Editing a nanobody against a Uma2 family endonuclease

Target, a Uma2 family endonuclease from Emticicia: MVLETTKKTAKNKIPEEFIYEVMDGEPVYYKGYKEAVKKQLNAEEIMGSSSLQSELVNFILEIIHIFYDKKKYRIHTNESGLKLGYKDTLAGDILVYDKQVLTPDKITTKYSDVPPKYIIEVDTNADLSETSFMEYLTRKTGKLFEFGVEKVFWVVTATQQVIVTSPNEDWLIKDWNKDVELFDGININIGKYLEEEGIKL

Starting nanobody binder, numbered sequentially along its chain: QVQLQESGGGLVQAGGSLRLSCAASGSISSDDRVTWYRQAPGKQREWVATMSHKGYKLYASSVEGRFTLSRDNAKNTVYLQMNSLKPEDTAVYYCNLLDDGVRYWGQGTQVTVSS

Backbone model:
Amino acid sequence: MVLETTKKTAKNKIPEEFIYEVMDGEPVYYKGYKEAVKKQLNAEEIMGSSSLQSELVNFILEIIHIFYDKKKYRIHTNESGLKLGYKDTLAGDILVYDKQVLTPDKITTKYSDVPPKYIIEVDTNADLSETSFMEYLTRKTGKLFEFGVEKVFWVVTATQQVIVTSPNEDWLIKDWNKDVELFDGININIGKYLEEEGIKL
Amino acid sequence: QVQLQESGGGLVQAGGSLRLSCAASGSISSDDRVTWYRQAPGKQREWVATMSHKGYKLYASSVEGRFTLSRDNAKNTVYLQMNSLKPEDTAVYYCNLLDDGVRYWGQGTQVTVSS
Repeated sequence: MVLETTKKTAKNKIPEEFIYEVMDGEPVYYKGYKEAVKKQLNAEEIMGSSSLQSELVNFILEIIHIFYDKKKYRIHTNESGLKLGYKDTLAGDILVYDKQVLTPDKITTKYSDVPPKYIIEVDTNADLSETSFMEYLTRKTGKLFEFGVEKVFWVVTATQQVIVTSPNEDWLIKDWNKDVELFDGININIGKYLEEEGIKL
Repeated sequence: QVQLQESGGGLVQAGGSLRLSCAASGSISSDDRVTWYRQAPGKQREWVATMSHKGYKLYASSVEGRFTLSRDNAKNTVYLQMNSLKPEDTAVYYCNLLDDGVRYWGQGTQVTVSS
């Protein structure tokens, strides 16, 4: 028996269950996939968000749900999939749709093929061992804008920042201790939330 | 067809108080949101506070503890009580009503805080 069942992480030999996204026809794998393949773990054993990612997603969702206009918007979460085109399949943490764009007949058992109006991302589950975070973020954000998304917010836990992006505008980088408006007067302040909850990083 | 009228602005010394009013004329649903913004000369409009239809309140960090939202449904009026005013609070204050998917703006009220 070949005791070393580990193979070099060539993309052709990585099980499809480790695919997180597809960009330009190429797979983007889940963070931790190389070690999982070496240890013969399945994707379920490495999937999931950090407790901080989960806390922040829930906080942001709660603020949105308290204040958003239910007649105007539809909110999706749970690593919601987007089919941007034949070669591009992306995921998002919090997707805010215009109800006039994401009509009931567009809600199916398949990935959404219409753009959210806004997206809020808390870190990424993508493997970044062969790319920088900013390169990945820039590439994904560009594709989302081409799809028709109007704003993408990136919450970056490592730097404690929120990056606010809009097409054809300069990107804004704010400390997460500042108020950040998402839409319609709905603001988040991550640092204030963490302090109020006694969560120390 | 809703019209908004802000009032209550004026000149006040630092440490003083003002109460702004945002009065709506016309029919308003029970599912409205009122947001206060402010804009100082040469600056971008800044979010101040938001009140949901259920009375949940959200304040900008720069004003929390000093400003308080309240509502009188009989008068269709939202109030912004501004205490411990600072020169940095000098701005034109605008109320914004989001009602049934439609957004309404007032013309603004000037608040000037002298040092």

All structures and binding effects here are computed, not measured.

1. Problem: Would changing the binder's arginine 33 to isoleucine give a variant that outcompetes the reference, initially the starting design? Solution: No, it is predicted to lose. In CDR1, Arg33 hydrogen-bonds to the backbone of target Phe67 and Tyr68. Isoleucine's side chain cannot donate such bonds, which may explain why the variant finds no reliable pose.

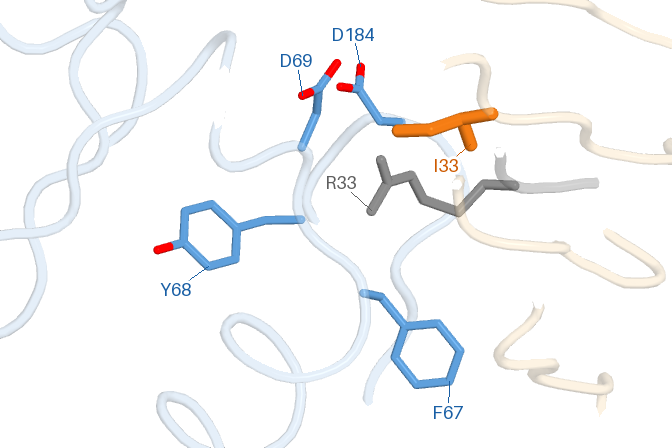
Arginine 33 to isoleucine near target Phe67, Tyr68, Asp69 and Asp184, with the old side chain gray, the new one orange and target residues blue. The close-ups each come from a single predicted structure, whose polar contacts are dashed; the text follows the consensus of the predictions, so the two can differ.

2. Problem: Consider arginine 103 to methionine. Does it raise, lower or preserve binding? Solution: It raises predicted binding. This CDR3 residue trades a salt bridge with target Asp184 for packing against it, while binder Arg33 gains packing on target Tyr68 and binder Leu98 on target Asp69. An exposed salt bridge may be worth less than this closer fit. Met103 enters the reference.

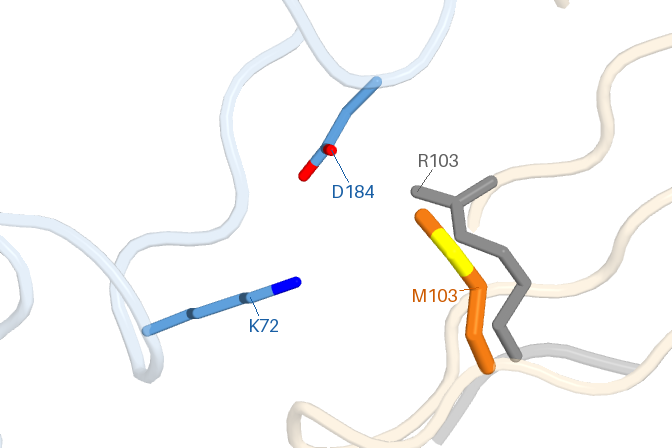
Arginine 103 to methionine, with target Lys72 and Asp184.

3. Problem: Will leucine 58 to phenylalanine, with leucine 98 to lysine, let the binder engage the target more strongly? Solution: No, far less strongly in the prediction. Leu58 in CDR2 packs against target Phe67 and Asn187, and Leu98 in CDR3 against target Asp69 and Asp184. The variant has no dependable pose. The ring may be too bulky, or lysine may pack poorly despite the nearby acids.

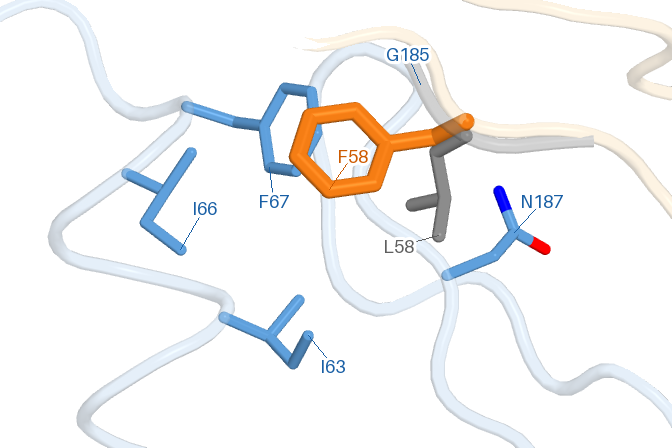
Leucine 58 to phenylalanine, overlaid on the reference pose near target Ile63, Phe67 and Asn187.

4. Problem: Would aspartate 31 to proline, with leucine 58 to phenylalanine, outcompete the reference? Solution: No, it is expected to lose badly. Removing Asp31 could relieve repulsion from target Asp69, but proline also constrains CDR1, and no convincing pose emerges. Phe58 is common to this variant and the previous one, so it is suspect, though never tested alone.

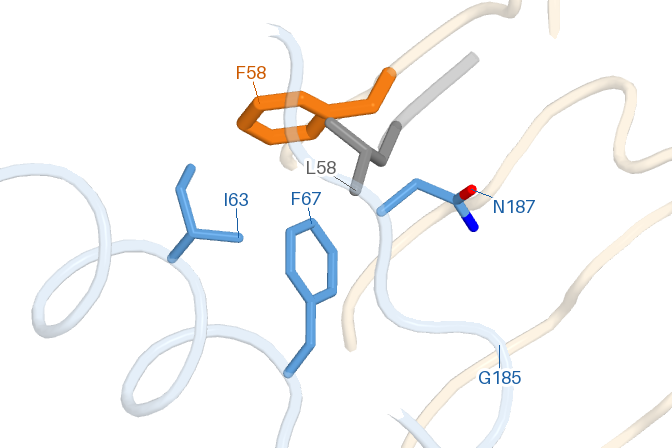
Leucine 58 to phenylalanine, with target Ile63, Phe67, Gly185 and Asn187.

5. Problem: Consider leucine 58 to methionine and aspartate 100 to glycine. Do they raise, lower or preserve binding? Solution: They raise modelled binding. Met58 keeps leucine's packing on target Phe67 and Asn187 and adds Ile186, perhaps because its flexible chain adapts to the surface. In CDR3, Gly100 gives up packing and a salt bridge with target Lys71 and only grazes Asp69. Their separate effects are unknown, and both join the reference.

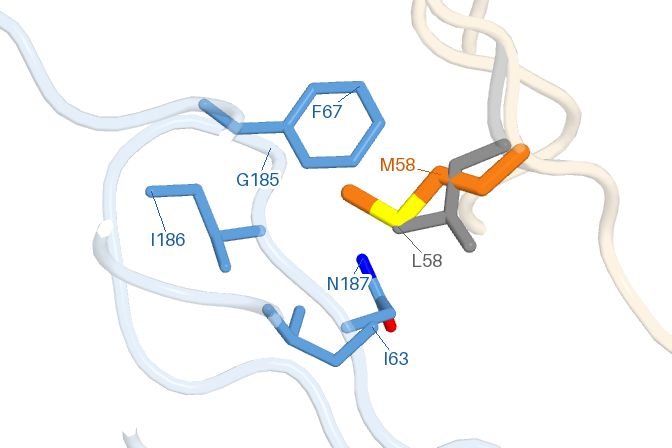
Leucine 58 to methionine, with target Phe67, Ile186 and Asn187.

6. Problem: Will arginine 33 to isoleucine, with aspartate 99 to asparagine, strengthen engagement? Solution: No, predicted binding is much weaker. Arg33 now hydrogen-bonds to the backbone of target Phe67 and Asp184 and forms a salt bridge with Asp184, whereas binder Asp99 in CDR3 has no stable contact. The variant's placement is uncertain, and losing arginine is the likelier cause.

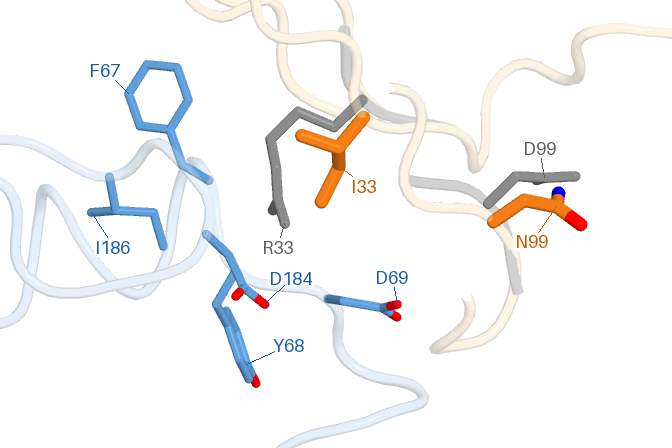
Arginine 33 to isoleucine and aspartate 99 to asparagine, with target Phe67, Asp69 and Asp184.

7. Problem: Would arginine 33 to phenylalanine, with threonine 50 to leucine, beat the reference? Solution: No, it is predicted to fall far behind. Thr50 in CDR2 packs on target Phe67 and hydrogen-bonds to the backbone of Gly185. Both edits replace hydrogen-bonding side chains with hydrocarbon, so either could explain the lack of a credible pose.

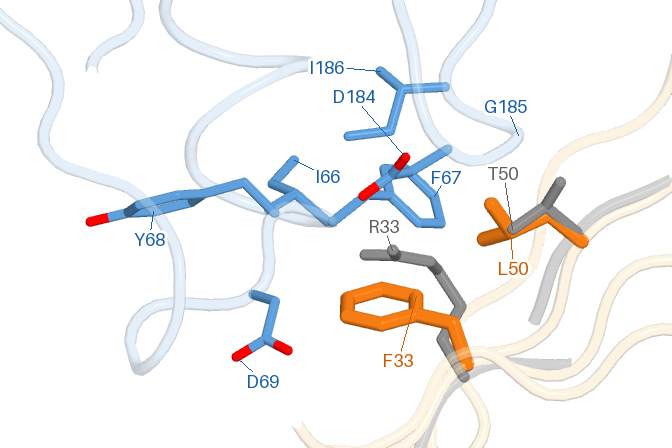
Arginine 33 to phenylalanine and threonine 50 to leucine, overlaid on the reference pose near target Phe67, Asp184 and Gly185.

8. Problem: Consider arginine 33 to glycine and tyrosine 56 to proline. What happens to binding? Solution: Computed binding drops sharply, and the pose is unresolved. Glycine removes the side chain that reaches the target backbone. Proline replaces a CDR2 ring resting on target Ile66 and Phe67 and may distort that loop.

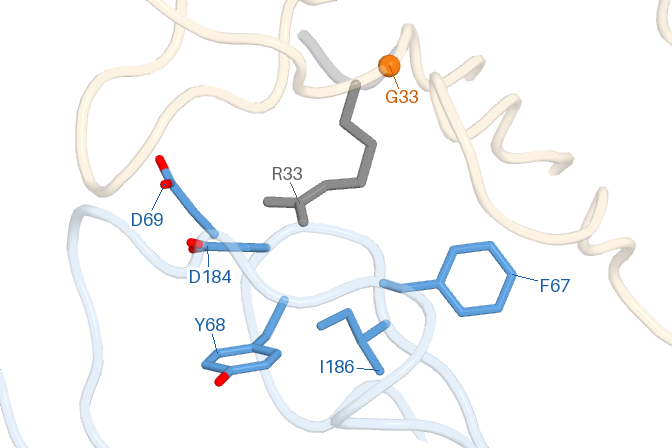
Arginine 33 to glycine, overlaid on the reference pose near target Phe67 and Asp184.

9. Problem: Will arginine 33 to isoleucine alone let the current reference engage more strongly? Solution: No, far less strongly, as modelled. Ile33 packs on target Asp69 but loses arginine's backbone hydrogen bonds and its salt bridge with target Asp184. This edit is therefore enough for a large drop without the Asn99 of variant 6.

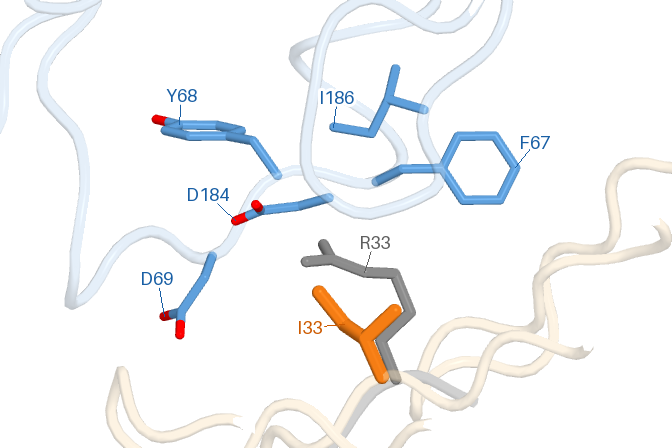
Arginine 33 to isoleucine, with target Phe67, Asp69 and Asp184.

10. Problem: Would the valine 102 to lysine variant outcompete the reference? Solution: Plausibly not, as their predicted binding is about even. Neither side chain at this CDR3 position keeps in contact with the target, so the added charge seems to have no partner. The reference keeps Val102.

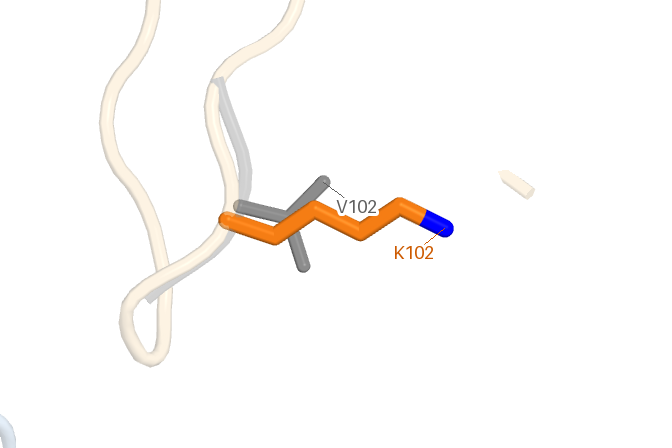
Valine 102 to lysine, with no target residue close enough to draw.

11. Problem: Consider valine 34 to threonine. Does it raise, lower or preserve binding? Solution: It preserves predicted binding. These similarly shaped CDR1 side chains make no lasting target contact. Packing on target Asp184 passes from binder Leu98 to binder Arg33, apparently an even trade, and the edit is not kept.

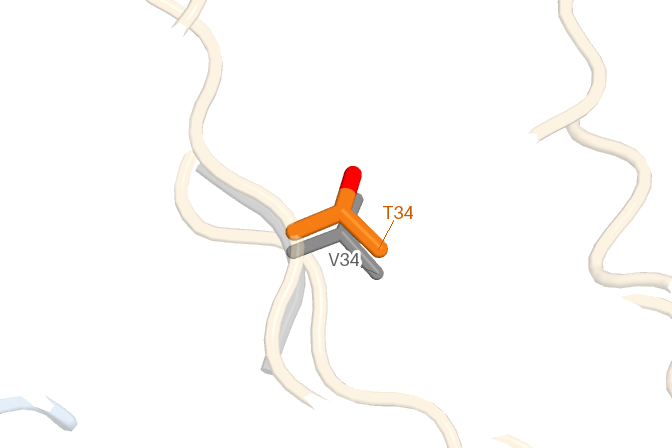
Valine 34 to threonine, with no target residue near enough to show.

12. Problem: Will arginine 33 to tryptophan make the binder hold more tightly? Solution: No, the expected hold is far weaker, with no trustworthy pose. Tryptophan is large and can donate a hydrogen bond, but it is rigid and uncharged. It probably cannot reproduce arginine's bonds to target Phe67 and Asp184.

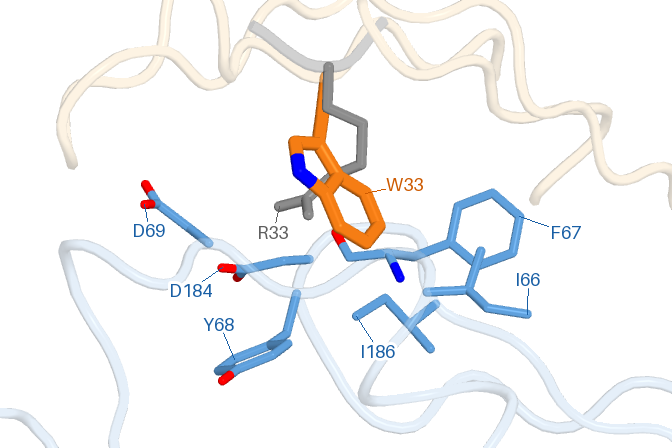
Arginine 33 to tryptophan, overlaid on the reference pose near target Phe67, Asp69 and Asp184.

13. Problem: Would tyrosine 56 to aspartate, with glycine 100 to proline, outcompete the reference? Solution: Yes, it is predicted to win. Asp56 still packs on target Ile66 and Phe67, while Pro100 packs on target Lys71 and may stiffen CDR3. Binder Met58 shifts from target Ile186 to Ile63, and binder Glu64 gains packing on target Lys192. Hydrogen bonds from binder Tyr37 to target Glu181 and binder Thr50 to target Gly185 disappear. Either edit could drive the gain, and the reference takes both.

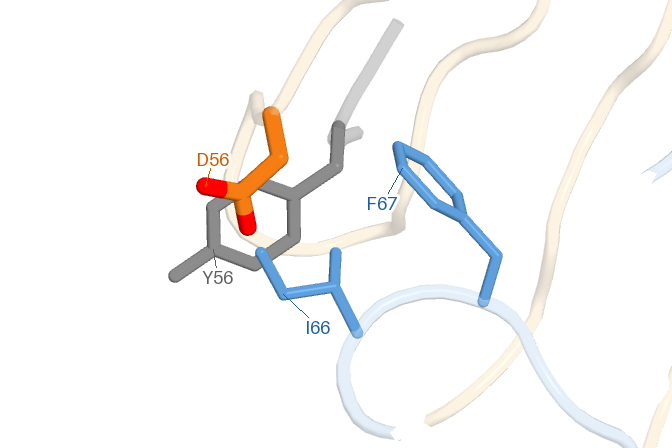
Tyrosine 56 to aspartate, with target Ile66 and Phe67.

14. Problem: Consider arginine 33 to isoleucine and aspartate 99 to asparagine on this reference. How does binding respond? Solution: It falls steeply in the prediction. Ile33 packs on target Asp69, which Asn99 only brushes, and arginine's bonds to target Phe67 and Asp184 vanish. Binder Thr50 also leaves target Phe67. New contacts, including a salt bridge from binder Asp31 to target Lys71, apparently cannot compensate.

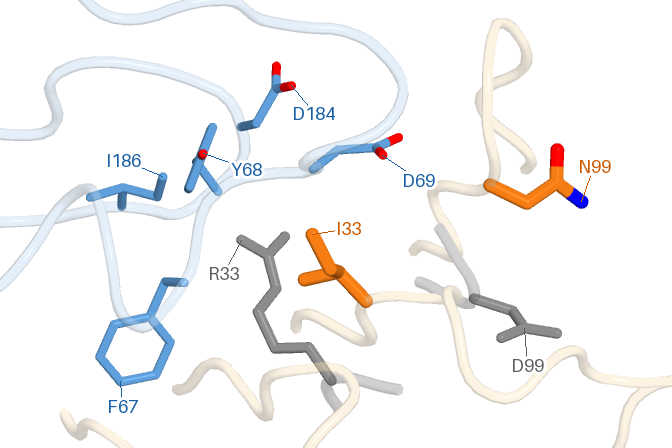
Arginine 33 to isoleucine and aspartate 99 to asparagine, with target Phe67, Tyr68, Asp69 and Asp184.

15. Problem: Will aspartate 99 to asparagine, with proline 100 to glycine, tighten engagement? Solution: No, modelled binding weakens. Position 99 has no regular contact either way, and glycine loses proline's packing on target Lys71. Binder Arg33, Met58 and Glu64 also lose packing on target Phe67, Ile63 and Lys192, respectively. This suggests that proline helps, although Asn99 may contribute to the drop.

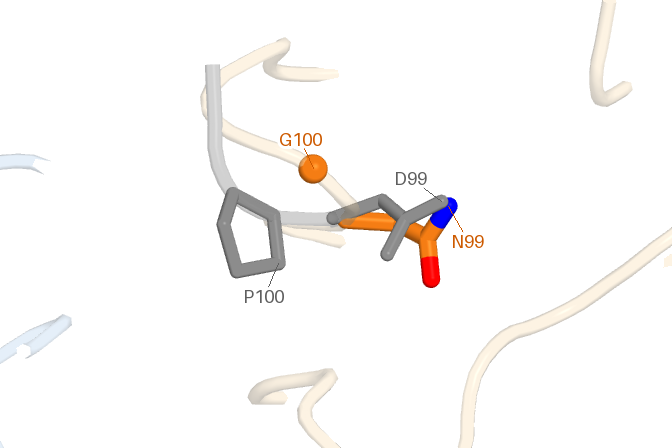
Proline 100 to glycine and aspartate 99 to asparagine, with the old binder overlaid on the new pose and no target residue close enough to draw.

16. Problem: Would arginine 33 to isoleucine, with valine 102 to lysine, beat the reference? Solution: No, it is computed to lose heavily. Ile33 again trades arginine's backbone bonds for packing on target Asp69, and Lys102 loses valine's faint touch on that residue. Since Lys102 alone made little difference earlier, Ile33 is probably responsible.

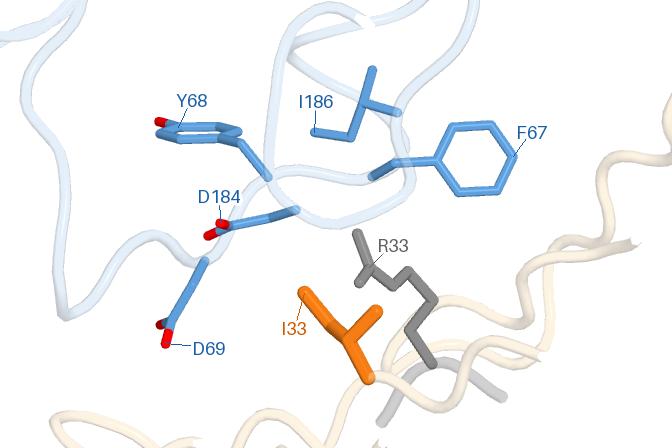
Arginine 33 to isoleucine, with target Phe67, Asp69, Asp184 and Ile186.

17. Problem: Consider aspartate 56 to phenylalanine and proline 100 to asparagine. Do they raise, lower or preserve binding? Solution: They lower predicted binding. Phe56 packs on target Ile66 and Phe67 just as aspartate does, so its ring finds no new partner. Asn100 scarcely reaches target Lys71, and the packing lost elsewhere in variant 15 disappears again. Losing proline is a plausible shared cause, but it is not isolated.

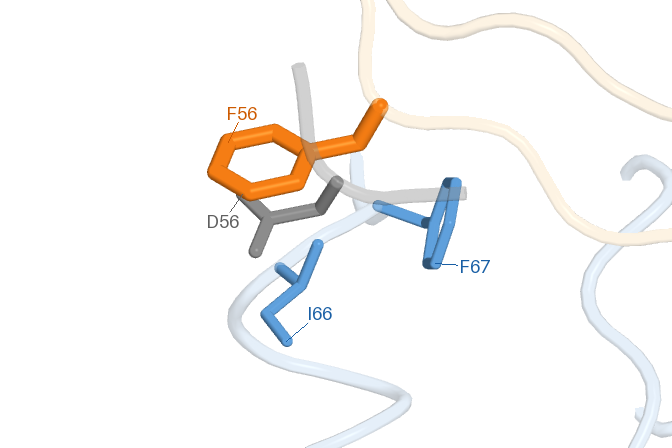
Aspartate 56 to phenylalanine, with target Ile66 and Phe67.

18. Problem: Will serine 52 to arginine, with glycine 101 to arginine, let the binder engage more strongly? Solution: No, it is predicted to bind far less strongly. In CDR2, Arg52 extends serine's packing on target Phe67 to Ile66, but the pose shifts. In CDR3, Arg101 loses glycine's backbone hydrogen bond to target Asp69 and sits near the like charge of target Lys117. Bulk at either small position may displace the binder.

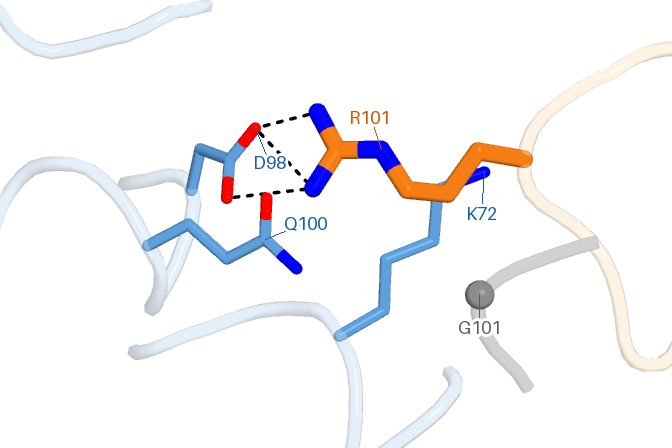
Glycine 101 to arginine, with the old binder overlaid on the new pose near target Lys72, Asp98 and Gln100.

The best design overall is variant 13, carrying Asp56, Met58, Pro100 and Met103. It is predicted to bind far better than the start, with moderate confidence in its interface.

Final sequence: QVQLQESGGGLVQAGGSLRLSCAASGSISSDDRVTWYRQAPGKQREWVATMSHKGDKMYASSVEGRFTLSRDNAKNTVYLQMNSLKPEDTAVYYCNLLDPGVMYWGQGTQVTVSS

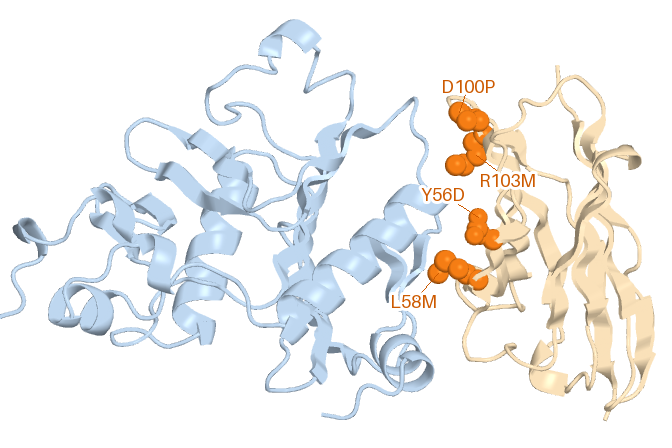
The whole final complex, with the target pale blue, the binder pale orange and side chains that differ from the start as orange spheres.

The predictions favor a binder that gathers around target Phe67, using Arg33, Thr50, Ser52, Asp56 and Met58. Arg33 has the clearest support, probably because its long, charged side chain donates hydrogen bonds to the backbone of target Phe67 and Asp184. Flexible methionine appears to suit position 58, and position 56 needs no aromatic ring.

In CDR3, the predictions favor Pro100 against target Lys71, Leu98 and the Gly101 backbone against target Asp69, and methionine over arginine at 103. The binder's framework also contributes, although these contacts go untested: Trp47 packs on target Asp179 and Asn187, Ser61 hydrogen-bonds to target Asp179, and Glu64 pairs with target Lys192.

Above all, the predictions argue against replacing Arg33. More tentatively, since these edits come in pairs, they disfavor phenylalanine at 58, arginine at 52 or 101, and giving up Pro100.